Minibinder design against a bacterial DUF3820 family protein

The target was a DUF3820 family protein from Bacteria, possibly a single domain of it.

Target sequence: MQENGLNPQLLKDLVKMQMPFGKYKGRILCDLPVSYLEWFDAKGYPDGKLGMLLQTMHVIKINGLEDLLKPLKR

Starting binder sequence: SRERVRQLRAIIPKIKRRVKLYERVERRVKKEFGIPEDEEVGDDEEGRAFVARVDRELERETGVPLKLKDLPFLKMRYRLAQILLKEFQ

This is the structural model for those sequences.
């Protein structure tokens, strides 16, 4: 029984995972335009992990915190 | 991973400053609404009015449509940045 609610893998997924559908299919999530992320914020994020990642990326971008991702990029 | 440590050490204070901005505005609006500082705000009509006011004040101060609903995600990112720093040291 191991409980750790904090996993840095979420941040790592932002720099590796590709958008699976839509206008920017194939684009790395951290490279999605802020306007696209704002559209999701207004209409609702997808359910599940993808929605959580998109919301996280939106929060990072609008708060000017993209530098958080630099240590995770190649 | 010296570069990764340097990058994390640079960003952690920025995240903290942004968290503090949200918290300061939230505290100010709680005081204006007569809500005790340690009381959680519900999702009823009064709670929604409170959140809307905080959002307006965040946007007024920053020029960006920041939302109070994002504060827990920002706090989690602060904690995750600290965990990553430990991993790379």
């Amino acid at each position: 029984m191991q409980e750790n609610g904090l996993n840095p893998q979420l941040l790592k997924d932002l720099v590796k995972m590709q958008m699976p559908f839509g206008k920017y299919k194939g684009r790395i999530l951290c490279d999605l335009p802020v306007s696209y992320l704002e559209w999701f914020d207004a209409k609702g994020y997808p359910d599940g992990k993808l929605g959580m990642l998109l919301q996280t990326m939106h929060v990072i971008k609008i708060n000017g915190l993209e530098d958080l991702l630099k240590p995770l990029k190649r | 991973s010296r570069e990764r440590v340097r990058q994390l050490r640079a960003i952690i204070p920025k995240i903290k400053r942004r968290v503090k901005l949200y918290e300061r505005v939230e505290r100010r609006v709680k005081k204006e609404f007569g809500i005790p500082e340690d009381e959680e705000v519900g999702d009823d009509e009064e709670g929604r009015a409170f959140v809307a006011r905080v959002d307006r004040e965040l946007e007024r101060e920053t020029g960006v449509p920041l939302k109070l609903k994002d504060l827990p995600f920002l706090k989690m990112r602060y904690r995750l940045a600290q965990i990553l720093l430990k991993e790379f040291q």

All structures here were modeled, and the effects on binding are predictions that have not been tested in the laboratory.

The first trial, I15M in helix 1 of the binder, was computed to be unfavorable relative to the starting design, which remained the baseline. I15 had rested against target L65 and L68, and the variant could not be placed on the target with confidence. Methionine is also hydrophobic, so this leucine patch may prefer the compact, branched shape of isoleucine.

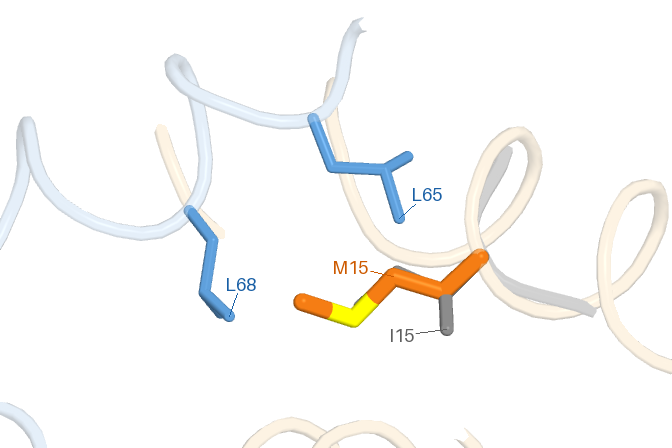
I15M overlaid on the baseline pose near target L65 and L68, with the old side chain in gray, the new one in orange and target residues in blue. Throughout, dashed lines are the polar contacts of just the one model drawn; the text follows the consensus of the predictions, so the two can differ.

R79W, in binder helix 3, was computed to be strongly unfavorable. The arginine had lain against target L6, in a loop near the N-terminus, whereas the tryptophan variant had no reliable bound structure. A rigid indole may fit poorly where a flexible, charged chain had served.

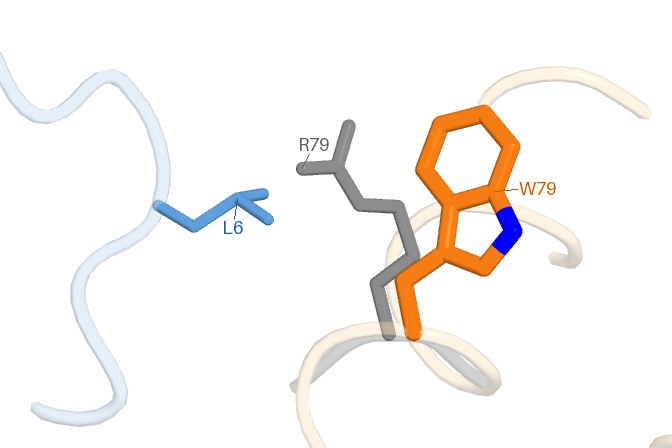
R79W overlaid on the baseline pose beside target L6.

E87L, near the end of helix 3, also came out as highly unfavorable in the computation. E87 had only grazed target P8 and K12, and the variant's placement was uncertain. Such light contact explained little, although the glutamate's negative charge may have complemented K12.

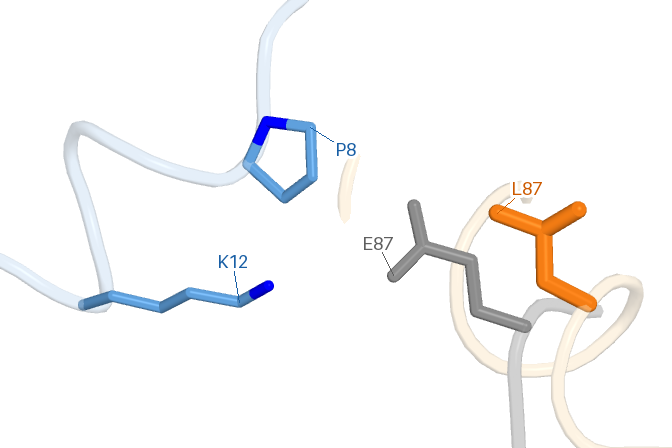
E87L overlaid on the baseline pose near target P8 and K12.

For R4T, at the start of helix 1, the computed effect was unfavorable. R4 had leaned on target P71 and hydrogen-bonded to its backbone. No dependable binding mode emerged with threonine, which may be too short to make that bond and is less suited to a helix.

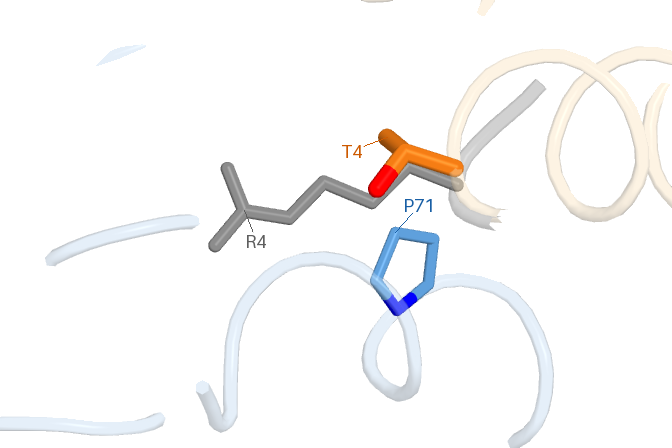
R4T beside target P71.

D70Y in helix 3 was computed to be roughly neutral, and the baseline was retained. D70 had touched target V59 while sitting close to the like charge of target D41. Tyrosine removed that charge pairing, kept V59 and reached target I62. However, binder I11, I15 and F73 lost their contacts with target L65, L68 and Q55, respectively, which may have offset the local gain.

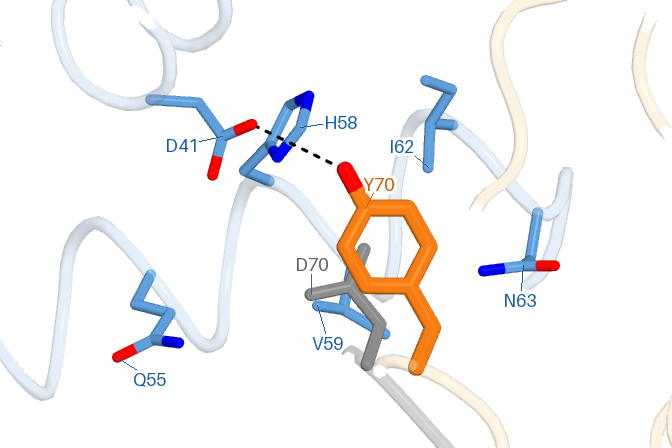
D70Y with target D41, Q55, H58, V59, I62 and N63.

The computed effect of E87S was strongly unfavorable. The glutamate's marginal contacts with target P8 and K12 gave way to a complex that could not be modeled reliably. Since a small polar residue fared as poorly as leucine, the loss of negative charge near K12 was a plausible shared cause.

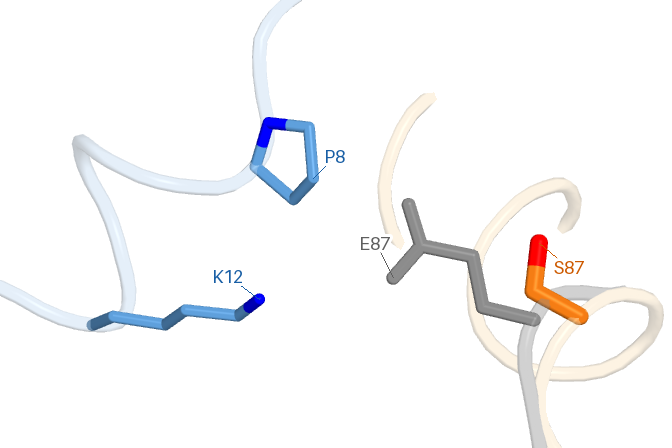
E87S overlaid on the baseline pose near target P8 and K12.

M76F, in helix 3, was computed to be very unfavorable. M76 had only brushed target L6, and the variant lacked a well-defined position on the target. With so little contact to lose, the cause may have been an aromatic ring crowding the target's N-terminal loop.

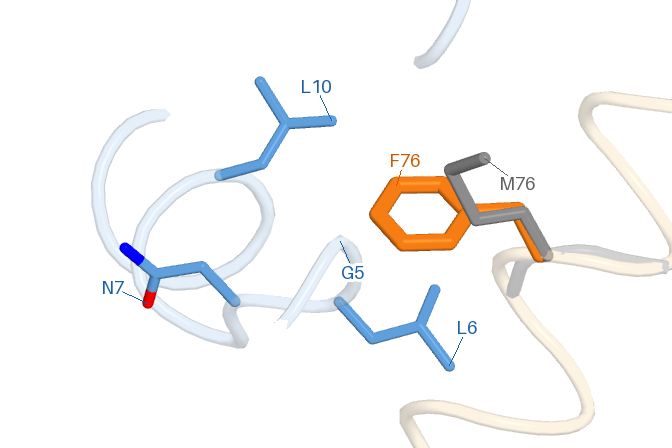
M76F overlaid on the baseline pose with target G5, L6, N7 and L10.

With I15R, the computed change was large and unfavorable. It put a charged side chain where isoleucine had met target L65 and L68, and no convincing complex resulted. Arginine fared worse than methionine had, consistent with a site that prefers a compact residue and tolerates charge especially badly.

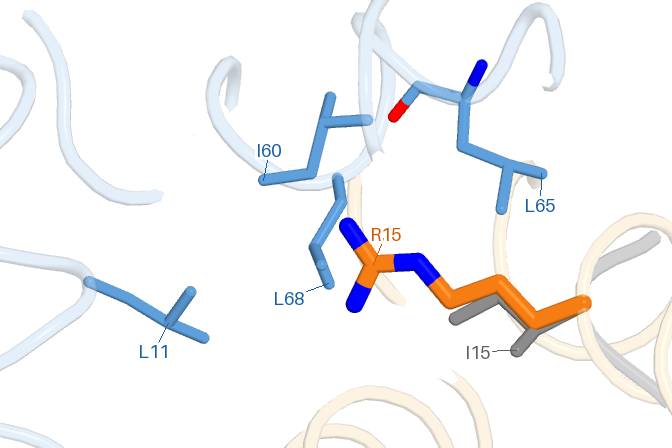
I15R overlaid on the baseline pose with target L11, I60, L65 and L68.

K14L in helix 1 was likewise computed to be highly unfavorable. K14 had formed a salt bridge with target D67, and the variant's binding mode was unresolved. Leucine cannot pair with an aspartate and may suit these polar surroundings poorly, but the trial did not show that the salt bridge itself was essential.

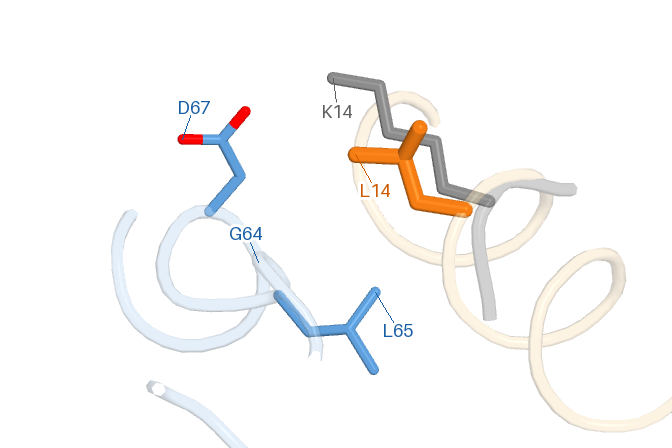
K14L overlaid on the baseline pose with target G64, L65 and D67.

R4Q was computed to be favorable and became the new baseline. Like arginine, glutamine lay against target P71 and hydrogen-bonded to its backbone, so the contacts did not explain the gain. Taken with R4T, the result suggested that this position needs a hydrogen-bond donor with enough reach, but not a positive charge.

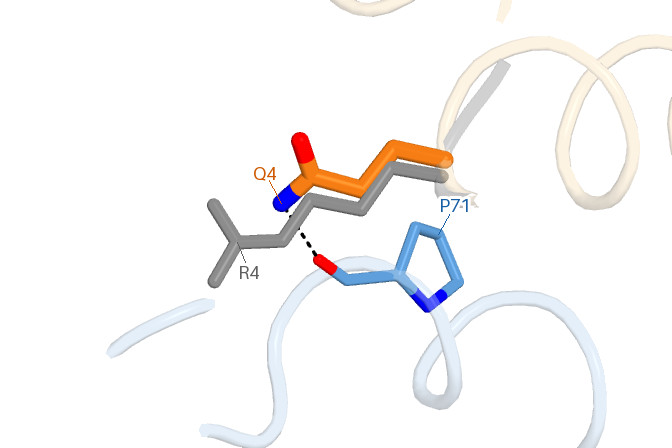
R4Q beside target P71.

On the R4Q baseline, L66Y had a strongly unfavorable computed effect. L66, in the binder loop before helix 3, had nestled against target I62, while the tyrosine variant could not be positioned reliably. The larger ring and its hydroxyl may have disturbed a close aliphatic fit.

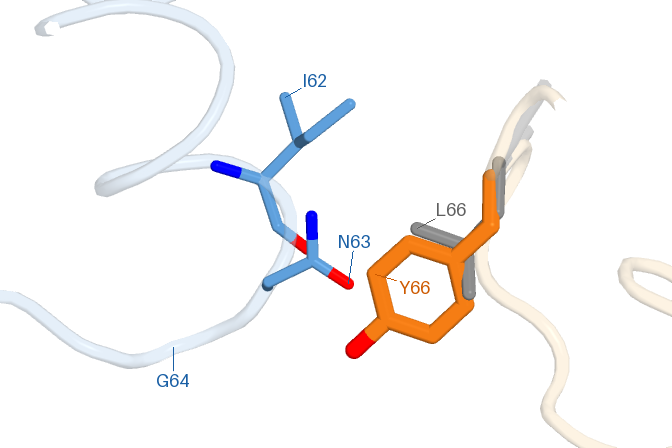
L66Y overlaid on the baseline pose with target I62, N63 and G64.

M76T was computed to be strongly favorable and was carried forward with R4Q. In the baseline, M76 had packed against target G5, whereas threonine made only glancing contact with target L6. Added packing therefore did not account for the gain. Together with M76F, the result suggested that a small side chain leaves the target's N-terminal loop room to settle against helix 3.

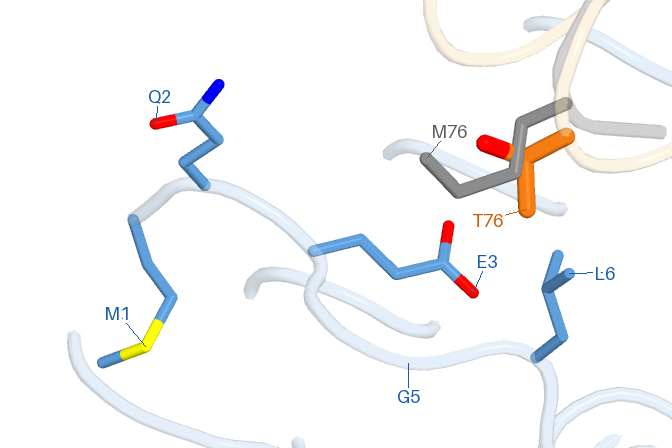
M76T with target M1, Q2, E3, G5 and L6.

A81Y, in helix 3 of the R4Q/M76T baseline, was computed to be very unfavorable. The alanine had been just within reach of target L68, and the variant yielded no trustworthy complex. There may have been no room for a much larger side chain between the helix and the target.

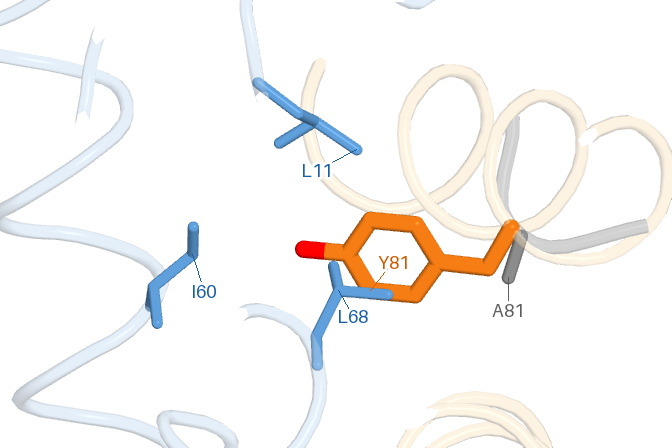
A81Y overlaid on the baseline pose with target L11, I60 and L68.

For L84Y, one turn further along, the computed outcome was also strongly unfavorable. Leucine had packed against target P8 and L72, but tyrosine lost L72 and only skimmed P8. Elsewhere, binder F73 exchanged target Q55 for T56, binder R79 lost target L6, and binder L80 lost target N7. These scattered changes suggested that the ring altered the seating of helix 3.

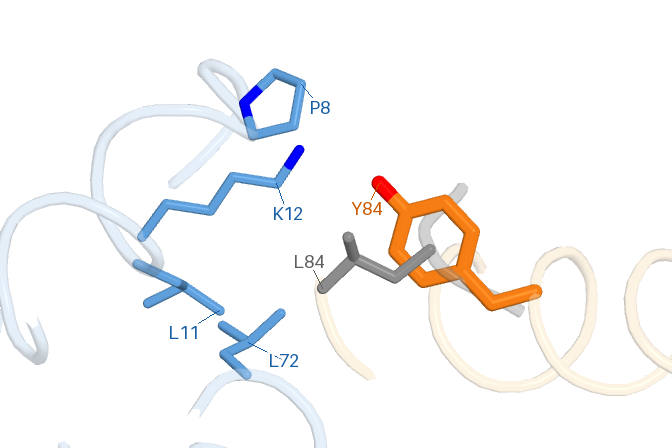
L84Y with target P8, L11, K12 and L72.

F73T, in helix 3, brought a large unfavorable change in computed binding. The phenylalanine had covered Q55 and V59 on a target helix, and threonine retained only V59. Binder R77 also lost its contact with target L68. This position appeared to need a broad hydrophobic side chain.

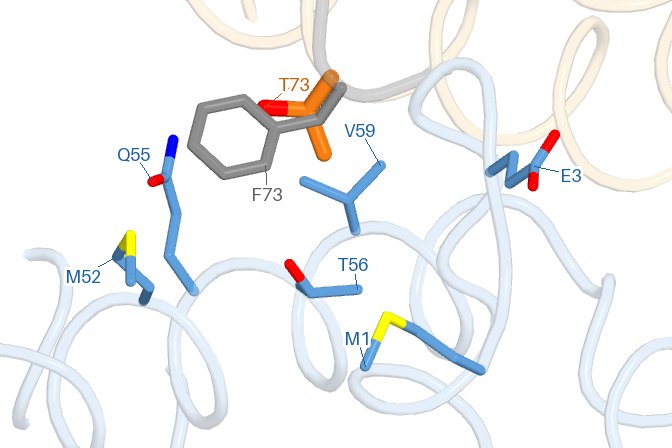
F73T with target M1, E3, M52, Q55, T56 and V59.

R77L, in helix 3, was computed to be favorable and joined the baseline. Arginine had lain against target T56, I60 and L68, and leucine kept the two hydrophobic partners, probably suiting them better than a charged residue did. Binder L80 also gained a contact with target L10. The salt bridge between binder K14 and target D67 disappeared, suggesting that the K14L penalty involved more than the loss of that pair.

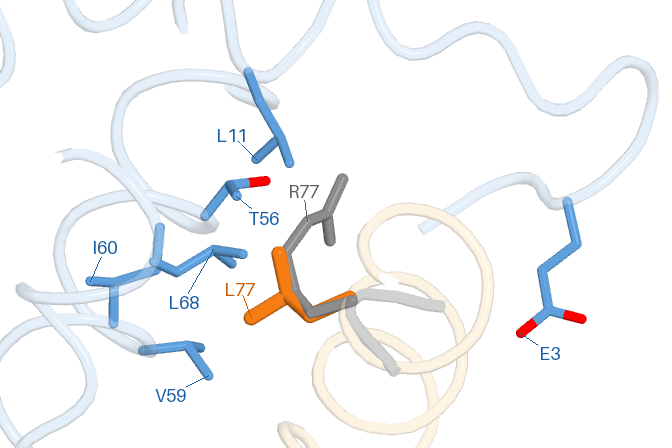
R77L with target E3, L11, T56, V59, I60 and L68.

The best design was R4Q/M76T/R77L. It was computed to be far more favorable than the starting design, and its interface was modeled with confidence.

Final binder sequence: SREQVRQLRAIIPKIKRRVKLYERVERRVKKEFGIPEDEEVGDDEEGRAFVARVDRELERETGVPLKLKDLPFLKTLYRLAQILLKEFQ

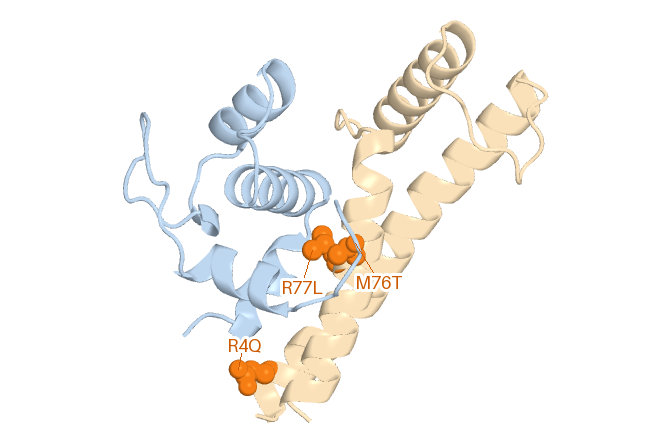
The final complex, with the target in pale blue, the binder in pale orange and the side chains changed from the start as orange spheres.

The predictions favored a binder that covers this target's hydrophobic surface with closely fitting side chains. Binder I15 met target L65 and L68, L66 met I62, L77 met I60 and L68, and L84 met P8 and L72, with an aliphatic residue preferred in each case. Binder F73 supplied a broad ring across target M1, Q55, T56 and V59. Binder I11, L74 and L80 extended this packing, while R18 and Y22 hydrogen-bonded to target N63, although none of these was varied.

Around that core, the predictions favored glutamine at binder position 4 for the backbone of target P71, and small residues at 76 and 81. They also supported keeping K14, R79 and E87, the last two of which formed salt bridges with target E3 and K12, respectively, in the final model. The changes to avoid were aromatic rings at binder positions 66, 76, 79, 81 and 84, charge against the hydrophobic patches at 15 and 77, short side chains at 4 and 73, and removal of the acid at 87.